Walking an antibody across a charged face of an ACT domain-containing protein

The target is an ACT domain-containing protein from an unclassified member of Candidatus Micrarchaeota; ACT domains are small regulatory folds, many of which bind amino acids. The binder is an antibody Fv, a heavy and a light variable domain. Nothing here was measured in a laboratory: the structures and the binding effects are all computational predictions, and whether any of these designs really binds is unknown.

Target sequence: MKELHVIAANQPGVLAGISDALYAENVNIESIVAESMGDNGVIRLLTRDAVKARKALEGLGYKVMDSDILVLGLADKPGELARISHLLGENGVNIENVYLLSKEQNTTFLAMRVSDYNHARKLLVREVRD

Starting design: VH: QVQLVQSGAEVKKPGESVKVSCKASGYTFTHYESHWVRQAPGQGLEWMGWIEPFLNDQQYNEKFKGRVTITADKSTSTAYMELSSLRSEDTAVYYCARLLLIGAYWGQGTTVTVSS VL: DIQMTQSPSSLSASVGDRVTITCKASQNIKDYLAWYQQKPGKAPKLLISSASSLQSGVPSRFSGSGSGTDFTLTISSLQPEDFATYFCQQMNGLTYTFGQGTKVEIK

Residues are numbered straight along each chain as shown, not by an antibody numbering scheme. In the starting model, the antibody sits on helical and loop segments of the target that are rich in charge. The first heavy-chain loop faces one helix: heavy Thr28, His31 and Tyr32 all hydrogen-bond to target Glu90, and Tyr32 also rests on target Leu87. Heavy Glu33 forms a salt bridge with target Arg126. In the second heavy loop, Glu52, Phe54 and Leu55 gather around target Arg83, while Asp57 pairs with target Lys77 but lies close to the like-charged Glu80. In the third, Leu101 and Ile102 cover target Lys122 and its neighbors. The light chain adds a salt bridge from Asp31 to target Arg121, contact between Tyr32 and target Val125, and a hydrogen bond from Ser53 to target Lys122. This design is the first template, and a variant replaces it only if it is predicted to bind better.

The first variant, with heavy F54Y, light D31W and light Y32F, shows poorer predicted binding, so the template stays. In the template, heavy Phe54 lies against target Ala82, Arg83 and His86, and light Asp31 pairs with target Arg121. The model doesn't place the new side chains dependably, so their contacts can't be read. One plausible reason for the loss is that tryptophan at light 31 has no negative charge to offer Arg121, but the three substitutions were made together and their effects can't be separated.

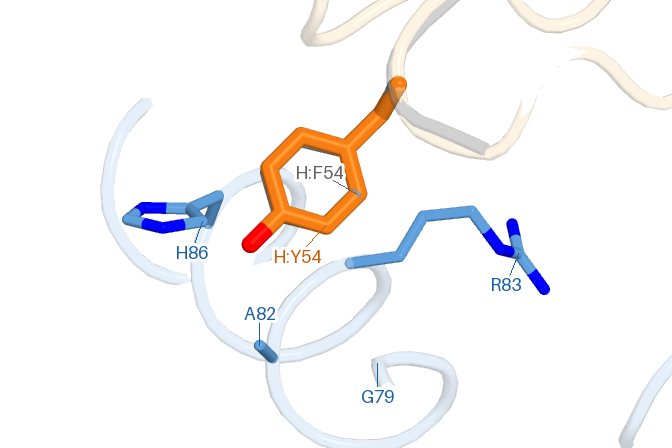
Heavy F54Y beside target Gly79, Ala82, Arg83 and His86, with the old side chain in gray, the new one in orange and the target in blue. These views use one predicted model apiece and draw its polar contacts as dashes; some don't hold up in repeat predictions, and the text doesn't count them.

Relative to the template, the combination of heavy T28Y, heavy H31V, heavy Y32K and light G93D makes the binder a poorer predicted binder of the target. Three of these substitutions fall in the first heavy loop, where the original residues share hydrogen bonds to target Glu90; light Gly93 only grazes target Arg126. The variant's pose is too uncertain to show what replaces those contacts. Valine's side chain can't hydrogen-bond as histidine's does, and lysine lacks the aromatic ring that tyrosine rests on Leu87, so lost contacts on this helix may be part of the cause. The template is unchanged.

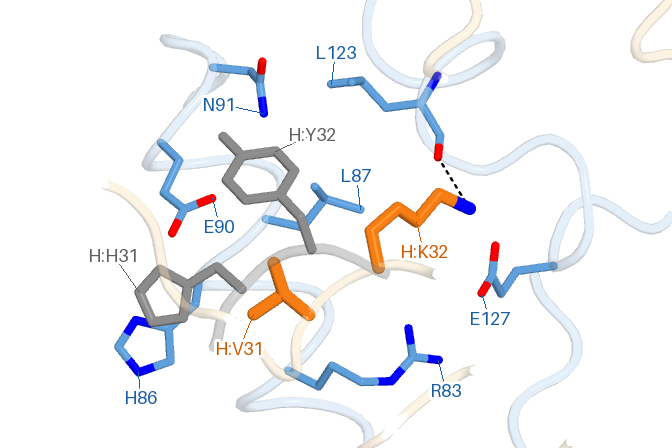
Heavy Y32K and heavy H31V near target Arg83, His86, Leu87, Glu90, Asn91, Leu123 and Glu127.

As for heavy E52D, heavy L101F and light G93F, together they seem not to matter for predicted binding, and the template is kept. Heavy Asp52 now forms a salt bridge with target Arg83, though it also comes near the like-charged Glu80. Heavy Phe101 still covers target Lys122 and Val125 and adds a backbone-to-backbone hydrogen bond with Lys122. Light Phe93 reaches target Arg126 and Arg129, where glycine made only slight contact. Against these gains, heavy Phe54 loses its contact with His86, Leu55 loses Arg83, and heavy Glu33 now sits near target Glu127, another like charge. Gains and losses may roughly cancel.

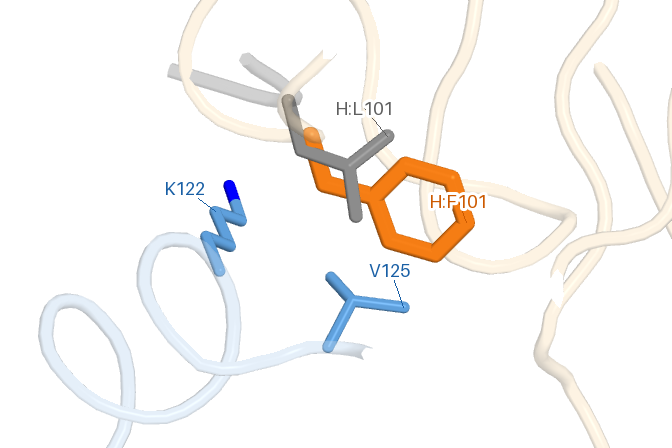
Heavy L101F against target Lys122 and Val125.

With heavy L55V, light S50T and light Y96V in place, the target is predicted to be bound about as well as by the template, which therefore stays. Heavy Val55 keeps its contact with target Gly79 and Glu80, picks up Lys77 and makes a hydrogen bond to it through its own backbone, but no longer touches Arg83. Light Thr50 settles on target Lys122, which serine only brushed, while light Val96 gives up tyrosine's slight touch on Arg126. Valine is smaller than leucine yet still greasy, which may be why the second heavy loop tolerates it here.

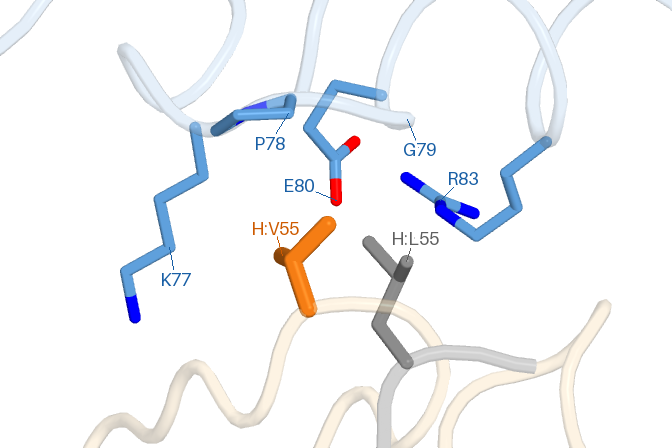
Heavy L55V near target Lys77, Pro78, Gly79, Glu80 and Arg83.

Heavy T28D, heavy E33N and light Y96G leave the binder predicted to be weaker, so none is carried forward. In the template, heavy Thr28 hydrogen-bonds to target Glu90 and heavy Glu33 forms a salt bridge with target Arg126. The new contacts aren't reliably modelled. Charge offers a likely reason: aspartate at 28 would bring a negative group toward a glutamate, and asparagine at 33 takes away the negative charge that paired with an arginine. How much each contributes can't be told.

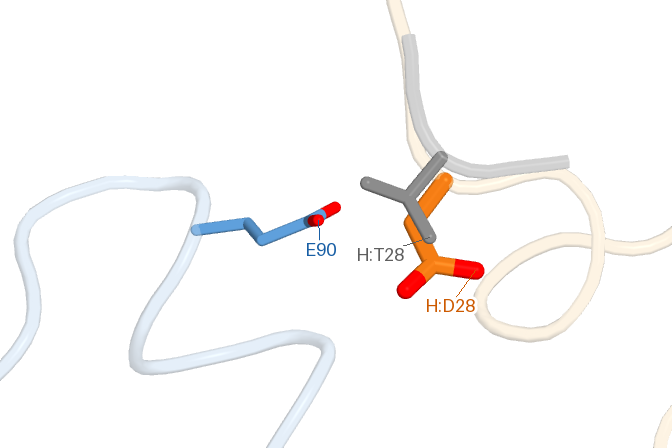
Heavy T28D, laid onto the earlier design's pose, beside target Glu90.

The variant with heavy F54L, light Y32R, light G93T and light Y96F shows poorer predicted binding, and the template stands. Heavy Phe54 had covered target Ala82, Arg83 and His86, and light Tyr32 had rested on target Val125; light Gly93 and Tyr96 had barely met Arg126. No trustworthy placement is available for the replacements. Two aromatic side chains are lost from working positions, and arginine at light 32 puts a positive charge where the partner was a nonpolar valine, either of which could account for the drop.

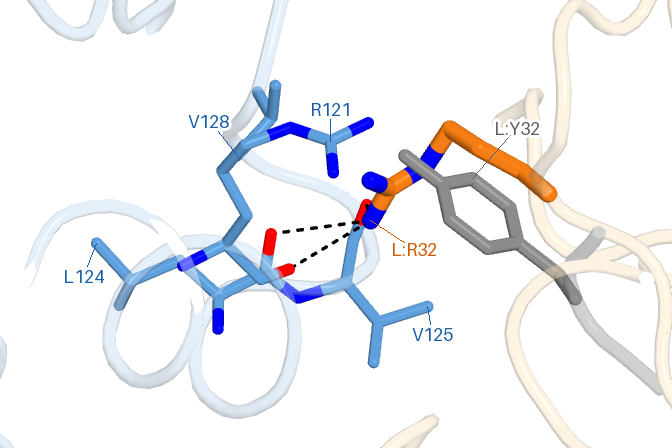
Light Y32R near target Arg121, Leu124, Val125 and Val128.

Relative to the template, heavy E33D alone makes the binder a far better predicted binder of the target. Aspartate carries the same negative charge as glutamate on a side chain one carbon shorter, and it keeps the salt bridge with target Arg126. Because this is the only substitution, the gain belongs to it. The shorter acid may simply fit better here, but the listed contacts are the same before and after and don't explain so large an effect. Heavy Asp33 becomes part of the new template.

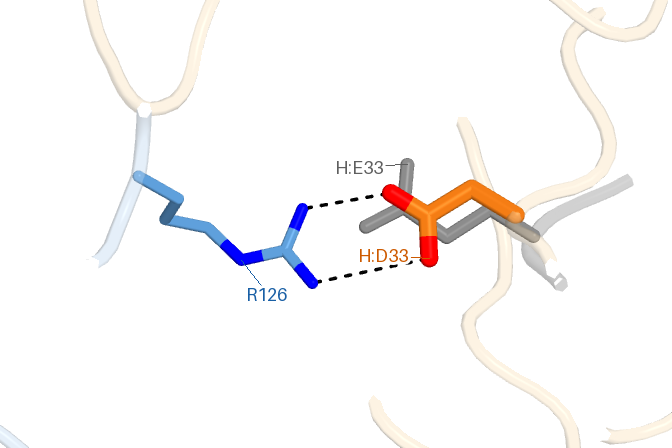
Heavy E33D facing target Arg126.

As for heavy Y32N, heavy E52L and heavy F54K, made on the Asp33 template, together they seem to hurt predicted binding badly. The template's Tyr32 contacts target Leu87, Glu90 and Asn91, while Glu52 and Phe54 both lie against target Arg83. The variant's own contacts can't be resolved with confidence. A likely contributor is charge around Arg83: leucine removes a negative side chain beside it, and lysine brings in a positive one. The loss of Tyr32's ring may matter too. All three are dropped.

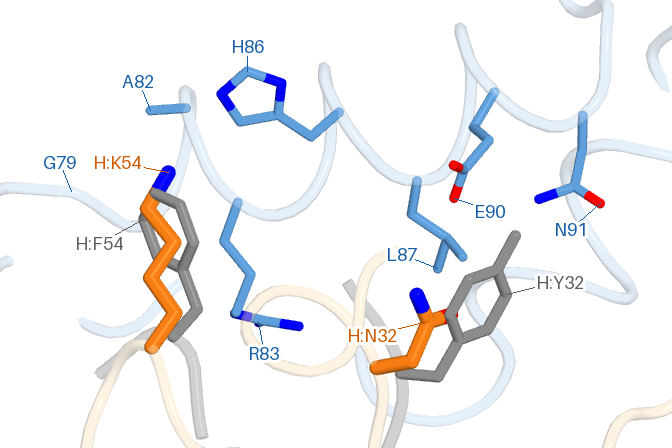
Heavy Y32N and heavy F54K, laid onto the earlier design's pose, near target Gly79, Ala82, Arg83, His86, Leu87, Glu90 and Asn91.

With heavy F54Y, heavy L100Y and light N92G added, the target is predicted to be bound better than by the template. Heavy Tyr54 touches the same target residues as phenylalanine did: Ala82, Arg83 and His86. The clearest change is in the third heavy loop, where Tyr100 now covers target Leu87 and Leu123, while leucine had only grazed Leu123. Light Gly92 loses a slight touch on Val125, and light Ser50 loses its contact with Lys122. The larger aromatic surface at heavy 100 may drive the gain, though the variant doesn't isolate it. All three substitutions join the template.

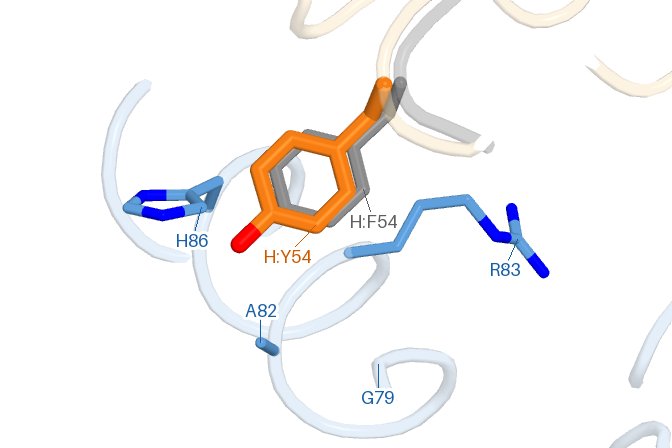
Heavy F54Y against target Gly79, Ala82, Arg83 and His86.

Heavy Y54R, heavy L55Y, heavy Y100W and heavy I102W leave the binder predicted to be much weaker, and the template holds. Tyr54 and Leu55 both meet target Arg83, Tyr100 covers Leu87 and Leu123, and Ile102 rests on His119 and Leu123. The replacements have no dependable pose. Arginine at 54 would set one positive charge beside another, and the two tryptophans add considerable bulk to the third loop; either could contribute, but four simultaneous changes hide which matters most.

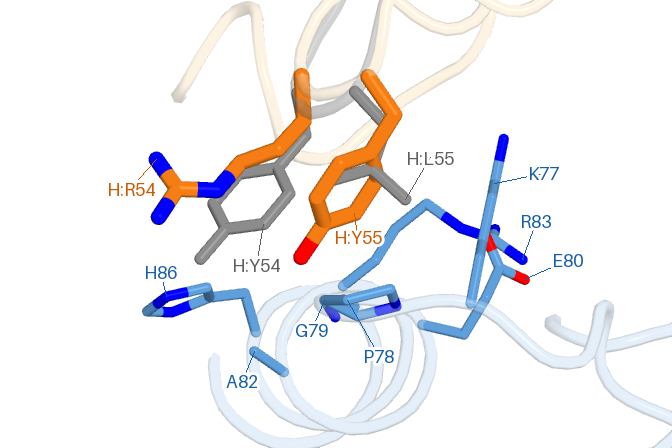
Heavy L55Y and heavy Y54R, laid onto the earlier design's pose, near target Lys77, Pro78, Gly79, Glu80, Ala82, Arg83 and His86.

The variant with heavy L101F, heavy I102G and light K30N shows much poorer predicted binding, so the template is retained. Heavy Leu101 sits on target Lys122 and Val125, heavy Ile102 on His119 and Leu123, and light Lys30 lightly touches target Asp130. The new arrangement is uncertain. Glycine has no side chain with which to cover the nonpolar Leu123, a plausible reason for the loss; phenylalanine at 101 was neutral in an earlier combination, though on a different template.

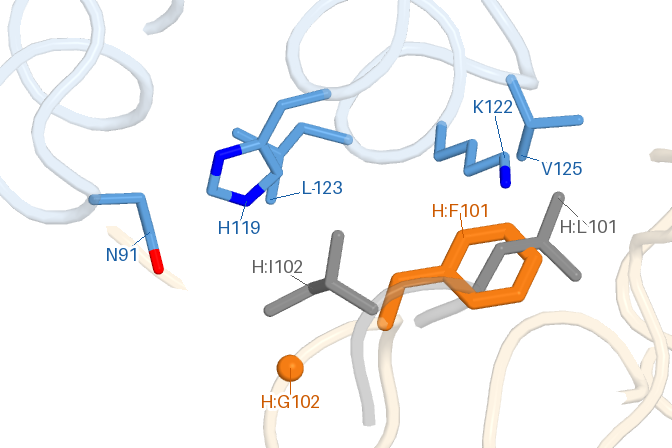
Heavy L101F and heavy I102G near target Asn91, His119, Lys122, Leu123 and Val125.

Relative to the template, the set of heavy D57N, heavy G103D, light S53T and light M91F makes the binder a better predicted binder of the target. Heavy Asn57 replaces aspartate's salt bridge to target Lys77 with a hydrogen bond, and removes a negative charge that lay near Glu80. Light Phe91 now rests on target Val125, which methionine hardly met. Light Thr53 keeps only a slight touch on Lys122 in place of serine's hydrogen bond, and heavy Asp103 has no steady contact with the target. Relief from the like charge and the added aromatic contact may both help, but their shares are unknown. All four are carried forward.

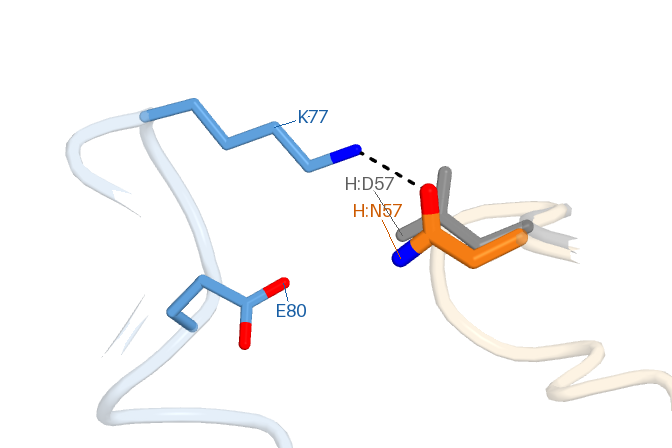
Heavy D57N beside target Lys77 and Glu80.

As for heavy L55R, heavy Y100E, light S50Y and light F91A, together they seem to hurt predicted binding severely, and the template is kept. Leu55 touches target Gly79 and Glu80, Tyr100 covers Leu87, light Ser50 meets Lys122, and light Phe91 rests on Val125. The model can't settle the new side chains. Glutamate at heavy 100 would place a charge against a nonpolar leucine, and alanine at light 91 gives up most of the surface that met valine, so lost nonpolar contact is a reasonable guess.

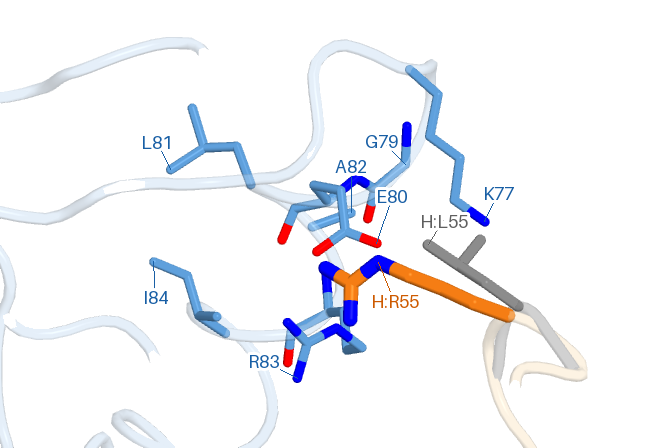
Heavy L55R, laid onto the earlier design's pose, near target Lys77, Gly79, Glu80, Leu81, Ala82, Arg83 and Ile84.

With heavy E52N as the only substitution, the target is predicted to be bound worse than by the template. Asparagine still lies against target Arg83 and even gains a hydrogen bond to it. What it lacks is glutamate's negative charge, which probably suits an arginine better. The surroundings shift as well: heavy Thr28 loses its hydrogen bond to Glu90, and Tyr54 gives up Ala82 and His86 while gaining Gly79. Glu52 therefore stays.

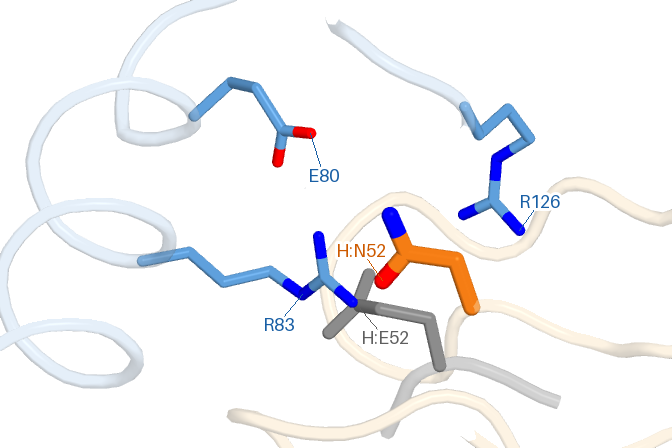
Heavy E52N near target Glu80, Arg83 and Arg126.

The best design overall is thus the template that entered this last comparison. It carries heavy E33D, F54Y, L100Y, D57N and G103D, with light N92G, S53T and M91F. It is predicted to bind far better than the starting design, through an interface modelled with moderate confidence.

Final design: VH: QVQLVQSGAEVKKPGESVKVSCKASGYTFTHYDSHWVRQAPGQGLEWMGWIEPYLNNQQYNEKFKGRVTITADKSTSTAYMELSSLRSEDTAVYYCARLYLIDAYWGQGTTVTVSS VL: DIQMTQSPSSLSASVGDRVTITCKASQNIKDYLAWYQQKPGKAPKLLISSASTLQSGVPSRFSGSGSGTDFTLTISSLQPEDFATYFCQQFGGLTYTFGQGTKVEIK

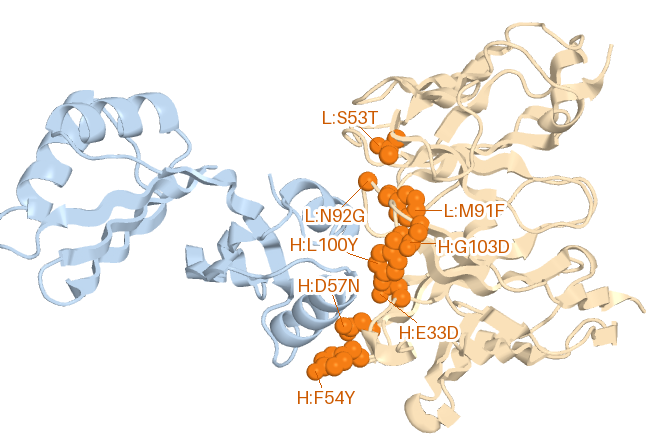
The whole final complex, with the target in pale blue, the binder in pale orange and the side chains that differ from the start as orange spheres.

What the predictions favor is a binder that answers this target's charges one by one and covers the nonpolar patches between them. The firmest lessons come from single substitutions: heavy 33 wants a short acid, aspartate, facing target Arg126, and heavy 52 wants to keep its acid near Arg83, since asparagine is not enough. Aspartate at 52 was neutral in a combination.

The rest is less certain, because the substitutions came in groups. Heavy 54 seems to suit an aromatic residue: tyrosine appears in one poorer and one better variant, while leucine, lysine and arginine appear only in poorer ones. Heavy 55 favors a modest nonpolar side chain, leucine or perhaps valine. Asparagine at heavy 57 fits between Lys77 and Glu80. Thr28, His31 and Tyr32 are best left facing Glu90, as every variant that altered them did worse. In the third heavy loop, tyrosine at 100, leucine at 101 and isoleucine at 102 are the safest choices. On the light chain, Asp31 for Arg121, Tyr32 and Phe91 for Val125, and Lys30 for Asp130 are worth keeping.

The things to avoid, with the same caution, are positive side chains near Arg83, negative ones near Glu90, and charged or very small residues where Leu87, Leu123 or Val125 needs covering.